The surface this nanobody covers on MraZ, a transcriptional regulator from Chloroflexota, is mainly one face of a helix near the C-terminus, together with a neighbouring patch of beta strands. The structures and binding effects described here are all computed, and however plausible, none has been measured.

The target sequence is: MYFFGTFEHSIDERGRLAIPARYRTAFVDGGVIRPGPEGGLELYTNAGFDSQFSTRLTEATGNDSPEARRLRRGFMSVAYPVELDKQGRILIDRPLRESAMLTGKILIIGCGDYLELWHPDRWAEELARIADLQVQTGQE

The starting nanobody is: QVQLVETGGGLVQPGGSLRLSCTASGFTSDYNAMTWYRQAPGKQRELVAVIATESGYTNYTDSVRGRFTISRDNTKNMVYLQMNSLKPEDTAVYYCNVLLSGSWGQGTQVTVSS

Computed backbone of the complex, before any changes:
């Protein structure tokens, strides 16, 4: 399943966020959430997360080398399971939502293999970086 | 194909104001952002301002922050750039763009000189 589009949802004071209705079936068995490198959160299906881990492990040197173990720790130690409740919402723990400044209105972004969760101001900054990249690469 | 038409440019004195308008039409779908860029003679086209279509949140290049305001009229598929406190350094052809559409209009000339 590919994730597309931009959705404006609200996260409540307890940290619950509704998943877009069109994507809820992808998360009926749960998912995995982790911080992304640009300040949003990344939300994966379980299968999507397994695929991302498998890809990163394949790039590691050696079967059980120190580098492979370090990459595994760096990837996995900040990833946490999530489950849908009866209303199609996930609970995001306070440290994670604070790290991405998630409160009130937030944007859920389709990124192909996964979803991203963004504060709207940070997303506007990211859109500006995308727009700037468009002219730096000579795209017209 | 997205078609873009920029209007509202002109000659203005330093410290003056102009309002640019842009109509986007054609083979349109939901856009994630609309943008203004500018290109001064002999220079690369540079970003000026961005407005996210879903949230309405905005961002600006540092040289125009606080002086320029991007806004949008969803009902008319139009985007605007209000330019205040204009400086000679703002002289350029201004282009609107639908982010990553690959389409550009002819632009509108803004000239700030005394």
């Amino acid at each position: 399943m590919y994730f597309f589009g931009t959705f404006e949802h609200s996260i409540d004071e307890r940290g619950r966020l509704a998943i877009p209705a069109r994507y809820r079936t992808a998360f009926v068995d749960g998912g995995v959430i982790r911080p992304g490198p640009e300040g949003g959160l990344e939300l994966y299906t379980n299968a999507g997360f397994d695929s991302q881990f498998s890809t990163r492990l394949t790039e590691a040197t050696g079967n059980d080398s120190p580098e492979a173990r370090r990459l595994r720790r760096g990837f996995m130690s900040v990833a946490y399971p999530v489950e849908l409740d009866k209303q199609g919402r996930i609970l995001i723990d306070r440290p994670l939502r604070e790290s991405a400044m998630l409160t009130g209105k937030i944007l859920i972004i389709g990124c192909g293999d996964y979803l991203e969760l963004w504060h709207p101001d940070r997303w506007a900054e990211e859109l500006a970086r995308i727009a700037d990249l468009q002219v730096q690469t000579g795209q017209e | 194909q997205v078609q873009l038409v920029e209007t509202g440019g002109g000659l203005v004195q330093p410290g003056g104001s102009l309002r640019l308008s842009c109509t986007a039409s054609g083979f349109t779908s939901d856009y994630n952002a609309m943008t203004w860029y500018r290109q001064a003679p002999g220079k690369q086209r540079e970003l000026v301002a961005v407005i996210a279509t879903e949230s309405g949140y905005t961002n600006y290049t540092d040289s125009v922050r606080g002086r320029f305001t991007i806004s949008r009229d969803n009902t008319k598929n139009m985007v605007y750039l209000q330019m205040n406190s204009l400086k000679p350094e703002d002289t350029a052809v201004y282009y609107c763009n639908v982010l990553l559409s690959g389409s550009w209009g002819q632009g509108t000339q803004v000239t700030v000189s005394s």

Residues are numbered sequentially along each chain, without an antibody numbering scheme. Each variant is built on the best design so far, called the parent, and every mutation is in the binder.

Problem: In which direction does binding move with L100S, in CDR3?

Solution: Downward, by prediction. In the parent, L100 rests against target I130 and Q134, and its backbone hydrogen bonds to Q134. The serine variant cannot be placed reliably on the target, so its contacts are unknown. Serine has the same backbone but little nonpolar surface, which suggests that lost side-chain packing is the cost. The parent stays.

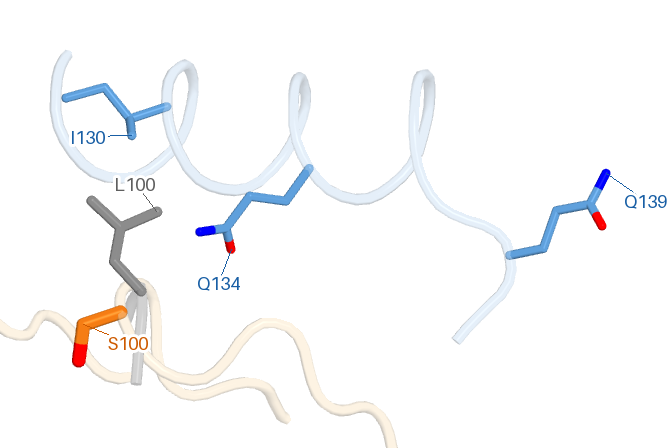
L100S is shown near target I130, Q134 and Q139, with the old side chain gray, the new one orange and target residues blue. The close-ups each come from a single predicted structure, whose polar contacts are dashed; the text counts only contacts that most of the models share.

Problem: Does binding survive Y57W, in CDR2, intact?

Solution: No, it is predicted to weaken. Binder Y57 lies against target P120 and D121 at the start of the helix, whereas no dependable binding arrangement emerges with tryptophan. The broader, rigid double ring may fit this spot poorly. Tyrosine is retained.

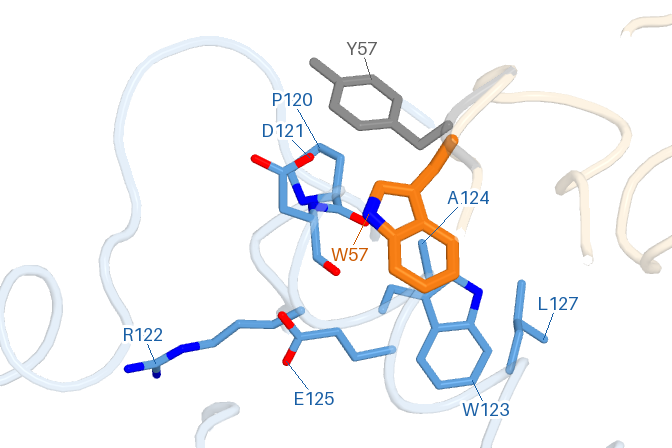
Y57W is overlaid on the parent's pose beside target P120, D121, W123 and A124.

Problem: If V50Y and T58Y, both in CDR2, were the only differences from the parent, would binding remain the same?

Solution: No, it would be expected to decrease. Binder V50 sits against target A128, and binder T58 just grazes target A124. Alanines let a partner come close to a helix, so tyrosines could crowd the approach. The variant's position is uncertain, however, and neither mutation can be blamed individually. Both are dropped.

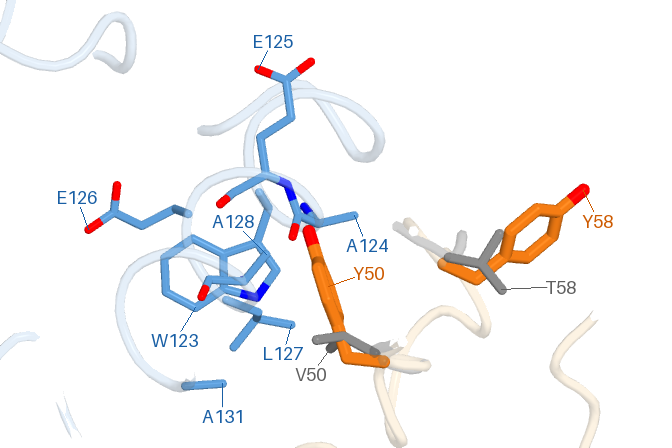
V50Y and T58Y are overlaid on the parent's pose along target A124, L127, A128 and A131.

Problem: What is your best estimate: does A52G, in CDR2, strengthen, weaken or preserve binding?

Solution: It weakens binding, by the computed estimate. The methyl group of binder A52 only brushes target L127, yet without it the complex has no well-defined arrangement. Glycine may give up that small contact or make the loop too flexible. The parent is unchanged.

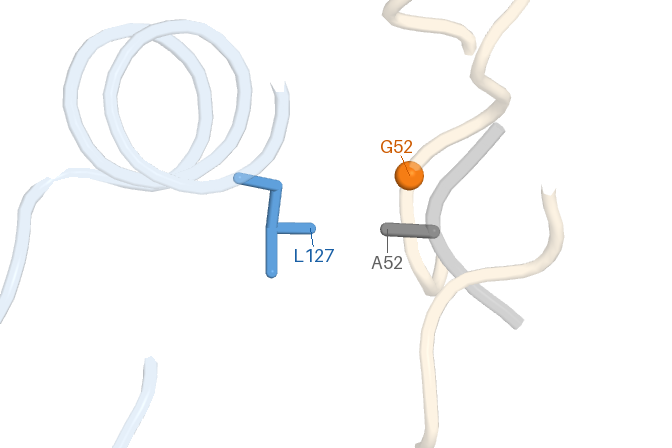
A52G is shown beside target L127.

Problem: How do the CDR3 mutations L99M and S101M change binding?

Solution: They erode predicted binding. Binder L99 nestles against target I130 and A131, while binder S101 hardly reaches target Q134. No trustworthy contacts can be assigned to the methionines. A flexible chain may fill the nonpolar patch less neatly than branched leucine, but the two effects cannot be separated. Neither mutation is kept.

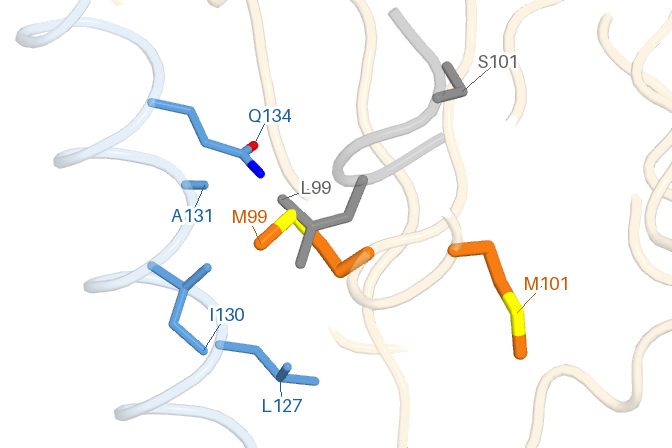
L99M and S101M are shown with target L127, I130, A131 and Q134.

Problem: Given V50I in CDR2 and G102D in CDR3, would the binder hold the target more firmly?

Solution: No, less firmly, according to the prediction. In the parent, V50 meets target A128 and G102 lightly touches target E140; where the variant sits is unclear. Isoleucine might crowd the helix, or aspartate might repel the glutamate. The starting design remains the parent.

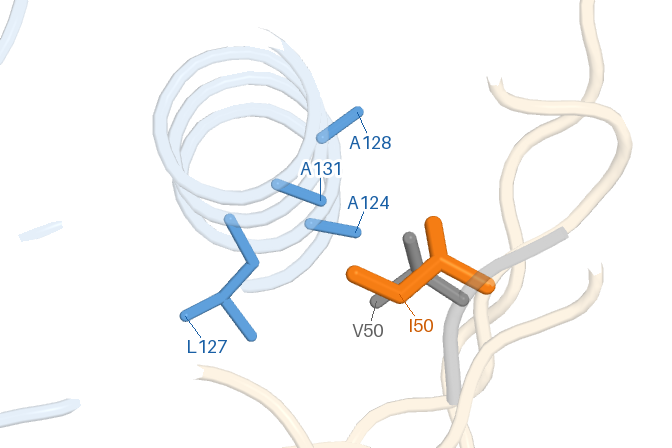
V50I is shown facing target A124, L127, A128 and A131.

Problem: Which way does binding move with A52D and E54F, both in CDR2?

Solution: Upward, by prediction. Binder D52 now packs against target L127, which alanine only brushed. Binder E54 contacts just target T6, whereas F54 spreads across target T6, F7, E8 and L107. A flat ring plausibly covers these strands better than a charged glutamate that prefers water. Either mutation may contribute, and both enter the new parent.

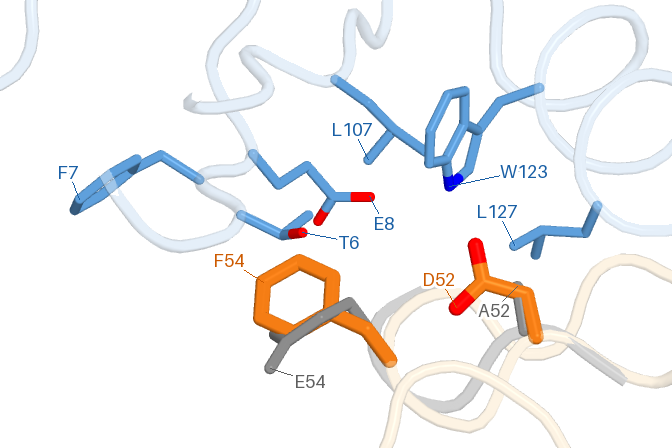
E54F and A52D are shown with target T6, F7, E8, L107, W123 and L127.

Problem: Does binding come through D52S intact?

Solution: No, modelled binding weakens sharply. The parent's D52 leans on target L127, while the serine variant finds no convincing placement even with binder F54 present. This single mutation shows that position 52 matters in its own right. Together with the glycine result, it suggests that reach toward the helix helps, although aspartate's charge or its effect on loop shape could also count. D52 stays.

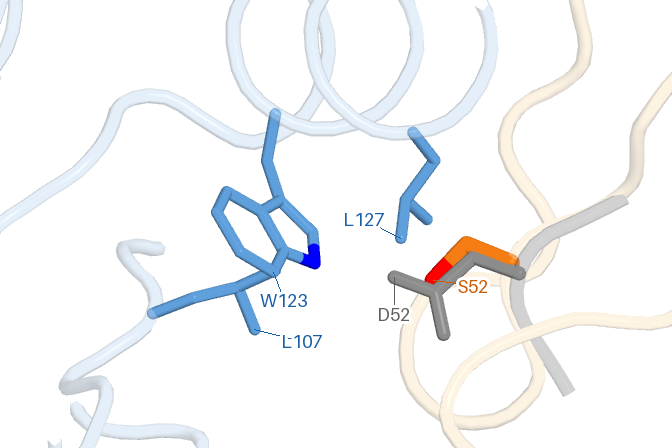
D52S is shown near target L107, W123 and L127.

Problem: If only T58I in CDR2 and N97F in CDR3 set a variant apart from the parent, would binding stay the same?

Solution: No, it would be expected to fall steeply. Binder T58 makes only glancing contact with target A124, but binder N97 hydrogen bonds to target Q134. Phenylalanine's side chain cannot make that bond and needs more room. This is a plausible cause, though the mutations come together and the variant's geometry is unresolved. Both are discarded.

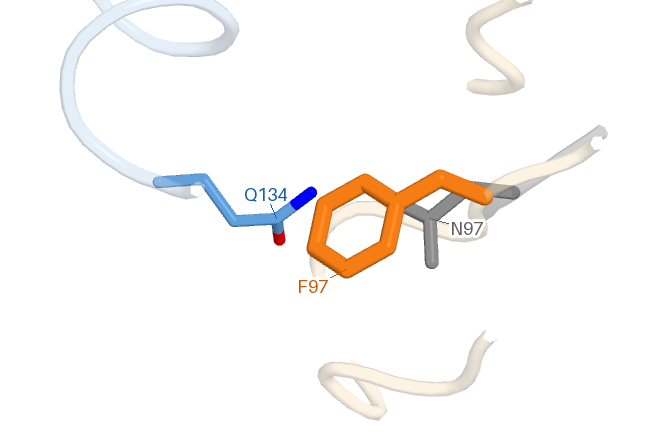
N97F is overlaid on the parent's pose next to target Q134.

Problem: Would you estimate that S55I in CDR2 with S101D in CDR3 strengthens, weakens or preserves binding?

Solution: The pair greatly weakens it, by the computed estimate. Binder S55 rests on target L107, and binder S101 skims target Q134. Isoleucine might seem a natural partner for leucine, but the variant has no reliable fit, and the contacts do not reveal whether added bulk or added charge is responsible. The parent keeps both serines.

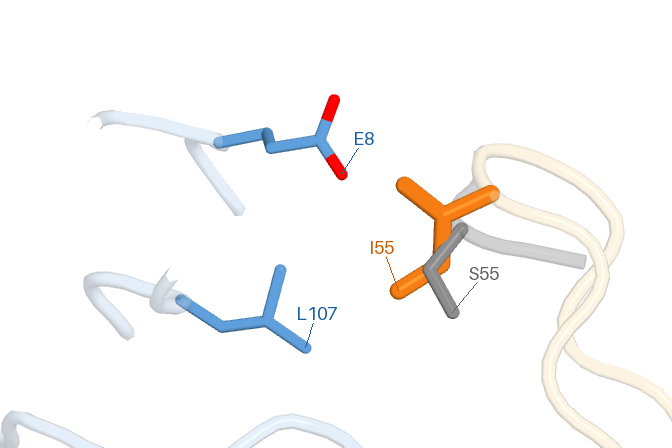
S55I is shown beside target E8 and L107.

Problem: Briefly, what do the CDR1 mutations N32R and T35I do to binding?

Solution: They boost predicted binding. Binder N32 scarcely reaches target T6 and L127, whereas R32 hydrogen bonds to T6 and lies against both T6 and target W123. Arginine seems suited to this mixed surface, with a long stem for packing and a polar tip. Binder I35 turns threonine's faint touch on target A131 into full contact. Elsewhere, binder L47 loses its contact with target A131, and binder L100 its contact with target I130. The pair comes out ahead despite this and is carried forward together.

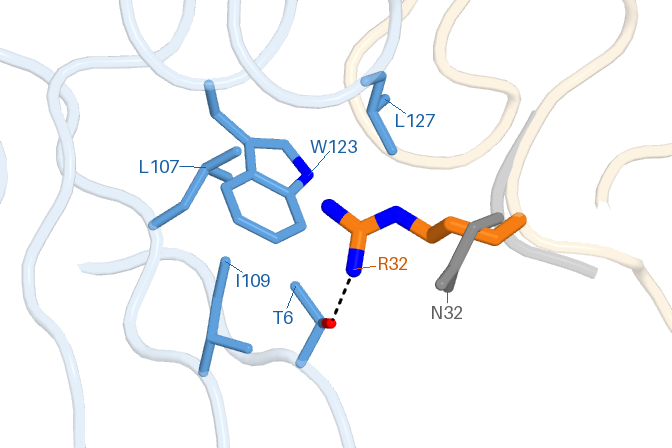
N32R is shown among target T6, L107, I109, W123 and L127.

Problem: With N59V in CDR2 and L99F in CDR3, would the binder grip the target more firmly?

Solution: No, far less firmly, as modelled. Binder N59 lies along target A124, E125 and A128, and binder L99 covers target I130 and A131. The variant cannot be positioned with any certainty. Valine removes a polar group beside a glutamate, and phenylalanine adds bulk against the helix, so either could disturb the fit. The parent stands.

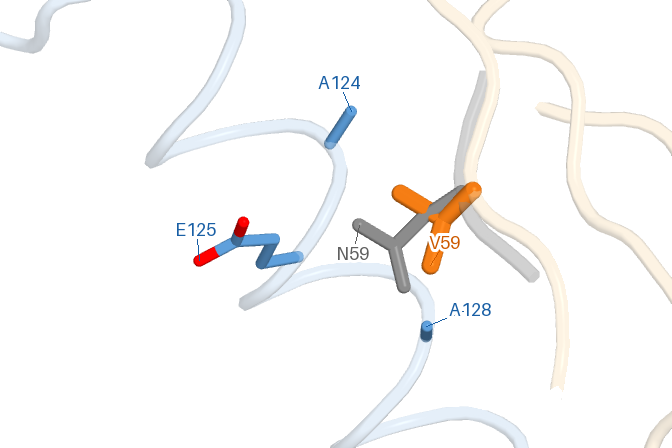
N59V is shown with target A124, E125 and A128.

Problem: Where does binding go with Y57R, in CDR2?

Solution: Nowhere; predicted binding stays about flat. Like tyrosine, R57 contacts target P120 and D121, and it adds a salt bridge to D121. The attraction may be offset by the cost of stripping water from the charges and ordering a flexible side chain. A new salt bridge need not bring a net gain, and Y57 stays.

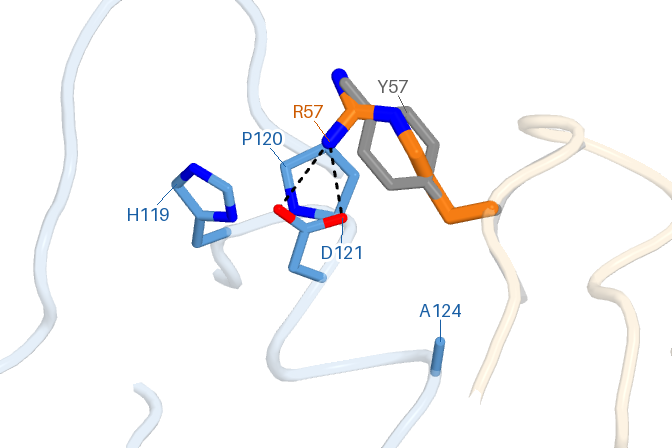
Y57R is shown near target H119, P120, D121 and A124.

Problem: Does binding survive F54W in CDR2 and L100R in CDR3 intact?

Solution: No, it is predicted to weaken greatly. Binder F54 covers target T6, F7, E8 and L107, but W54 keeps only T6, so the larger ring covers less. R100 preserves leucine's backbone hydrogen bond to target Q134, yet binder Y37 and N97 both lose their hydrogen bonds to that residue. The damage spans strands and helix and cannot be pinned on one mutation. Neither is kept.

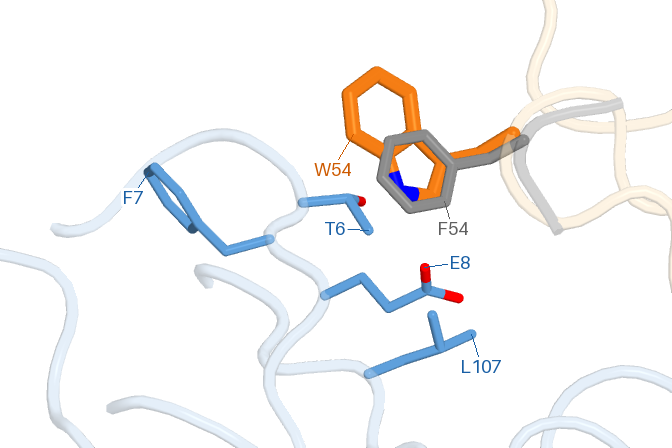
F54W is shown against target T6, F7, E8 and L107.

Problem: If S55N, in CDR2, were the only difference from the parent, would binding remain the same?

Solution: No, it would be expected to increase. Binder S55 packs against target L107, whereas N55 only lightly touches target E8, L107 and P120. These contacts do not explain the gain. Asparagine often suits turns and might favor a useful loop shape, but that is conjecture. N55 joins the parent.

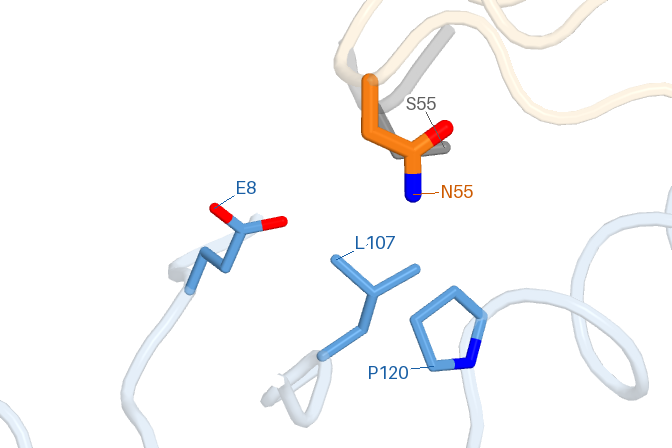
S55N is shown with target E8, L107 and P120.

Problem: If the binder carried Y57R and L99F together, would it hold on more firmly?

Solution: No, less firmly, by prediction. R57 keeps tyrosine's contact with target P120 and replaces its packing on target D121 with a salt bridge. F99 adds target L127 to leucine's contacts with I130 and A131. However, binder Y37 and N97 again lose their hydrogen bonds to target Q134. Since Y57R alone is about neutral in the previous parent, suspicion falls on L99F, whose ring may shift the binder along the helix. Both mutations are left behind.

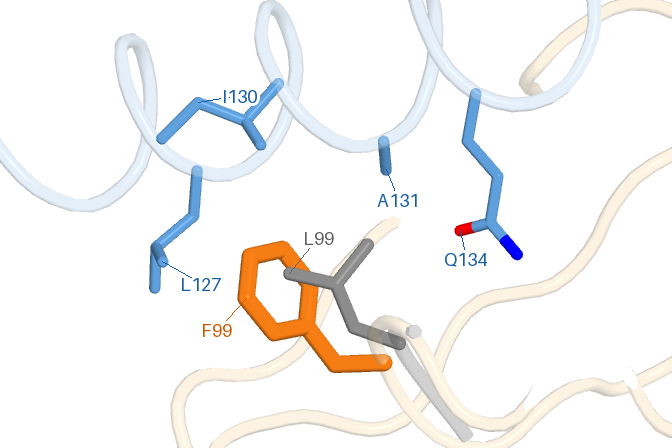
L99F is shown beside target L127, I130, A131 and Q134.

The best design overall carries N32R, T35I, A52D, E54F and S55N. Its predicted binding is far better than that of the start, with moderate confidence in the modelled interface.

Its sequence is: QVQLVETGGGLVQPGGSLRLSCTASGFTSDYRAMIWYRQAPGKQRELVAVIDTFNGYTNYTDSVRGRFTISRDNTKNMVYLQMNSLKPEDTAVYYCNVLLSGSWGQGTQVTVSS

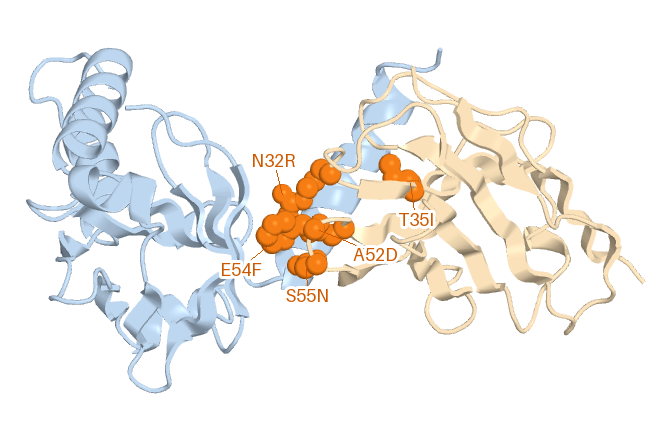
The final complex shows the target in pale blue and the binder in pale orange, with side chains that differ from the start as orange spheres.

On the target's strands, the predictions favor phenylalanine at binder position 54, lying across target T6, F7, E8 and L107, and a long hydrogen-bonding arginine at binder position 32, reaching target T6 and the helix's W123. Each arrives with a partner mutation, so its own share is inferred. Single mutations give more direct support to aspartate at binder position 52 and asparagine at 55, each preferred over serine.

Along the helix, they favor moderately sized aliphatic side chains: binder L47 and V50 on target A128, binder I35 on target A131, and binder L99 on target I130 and A131. Binder N59 and W104 extend the contact to target E125 and V135, respectively, and binder position 57 accepts tyrosine or arginine. Target Q134 appears to be the polar anchor, bonded by binder Y37, N97 and the backbone of L100.

The predictions argue against shrinking binder residues 52 or 100 and against tryptophan at 57. Less directly, since the evidence comes from paired mutations, they disfavor tryptophan at 54 and aromatic rings at 50, 97 or 99. They favor added packing that leaves the hydrogen bonds to target Q134 in place.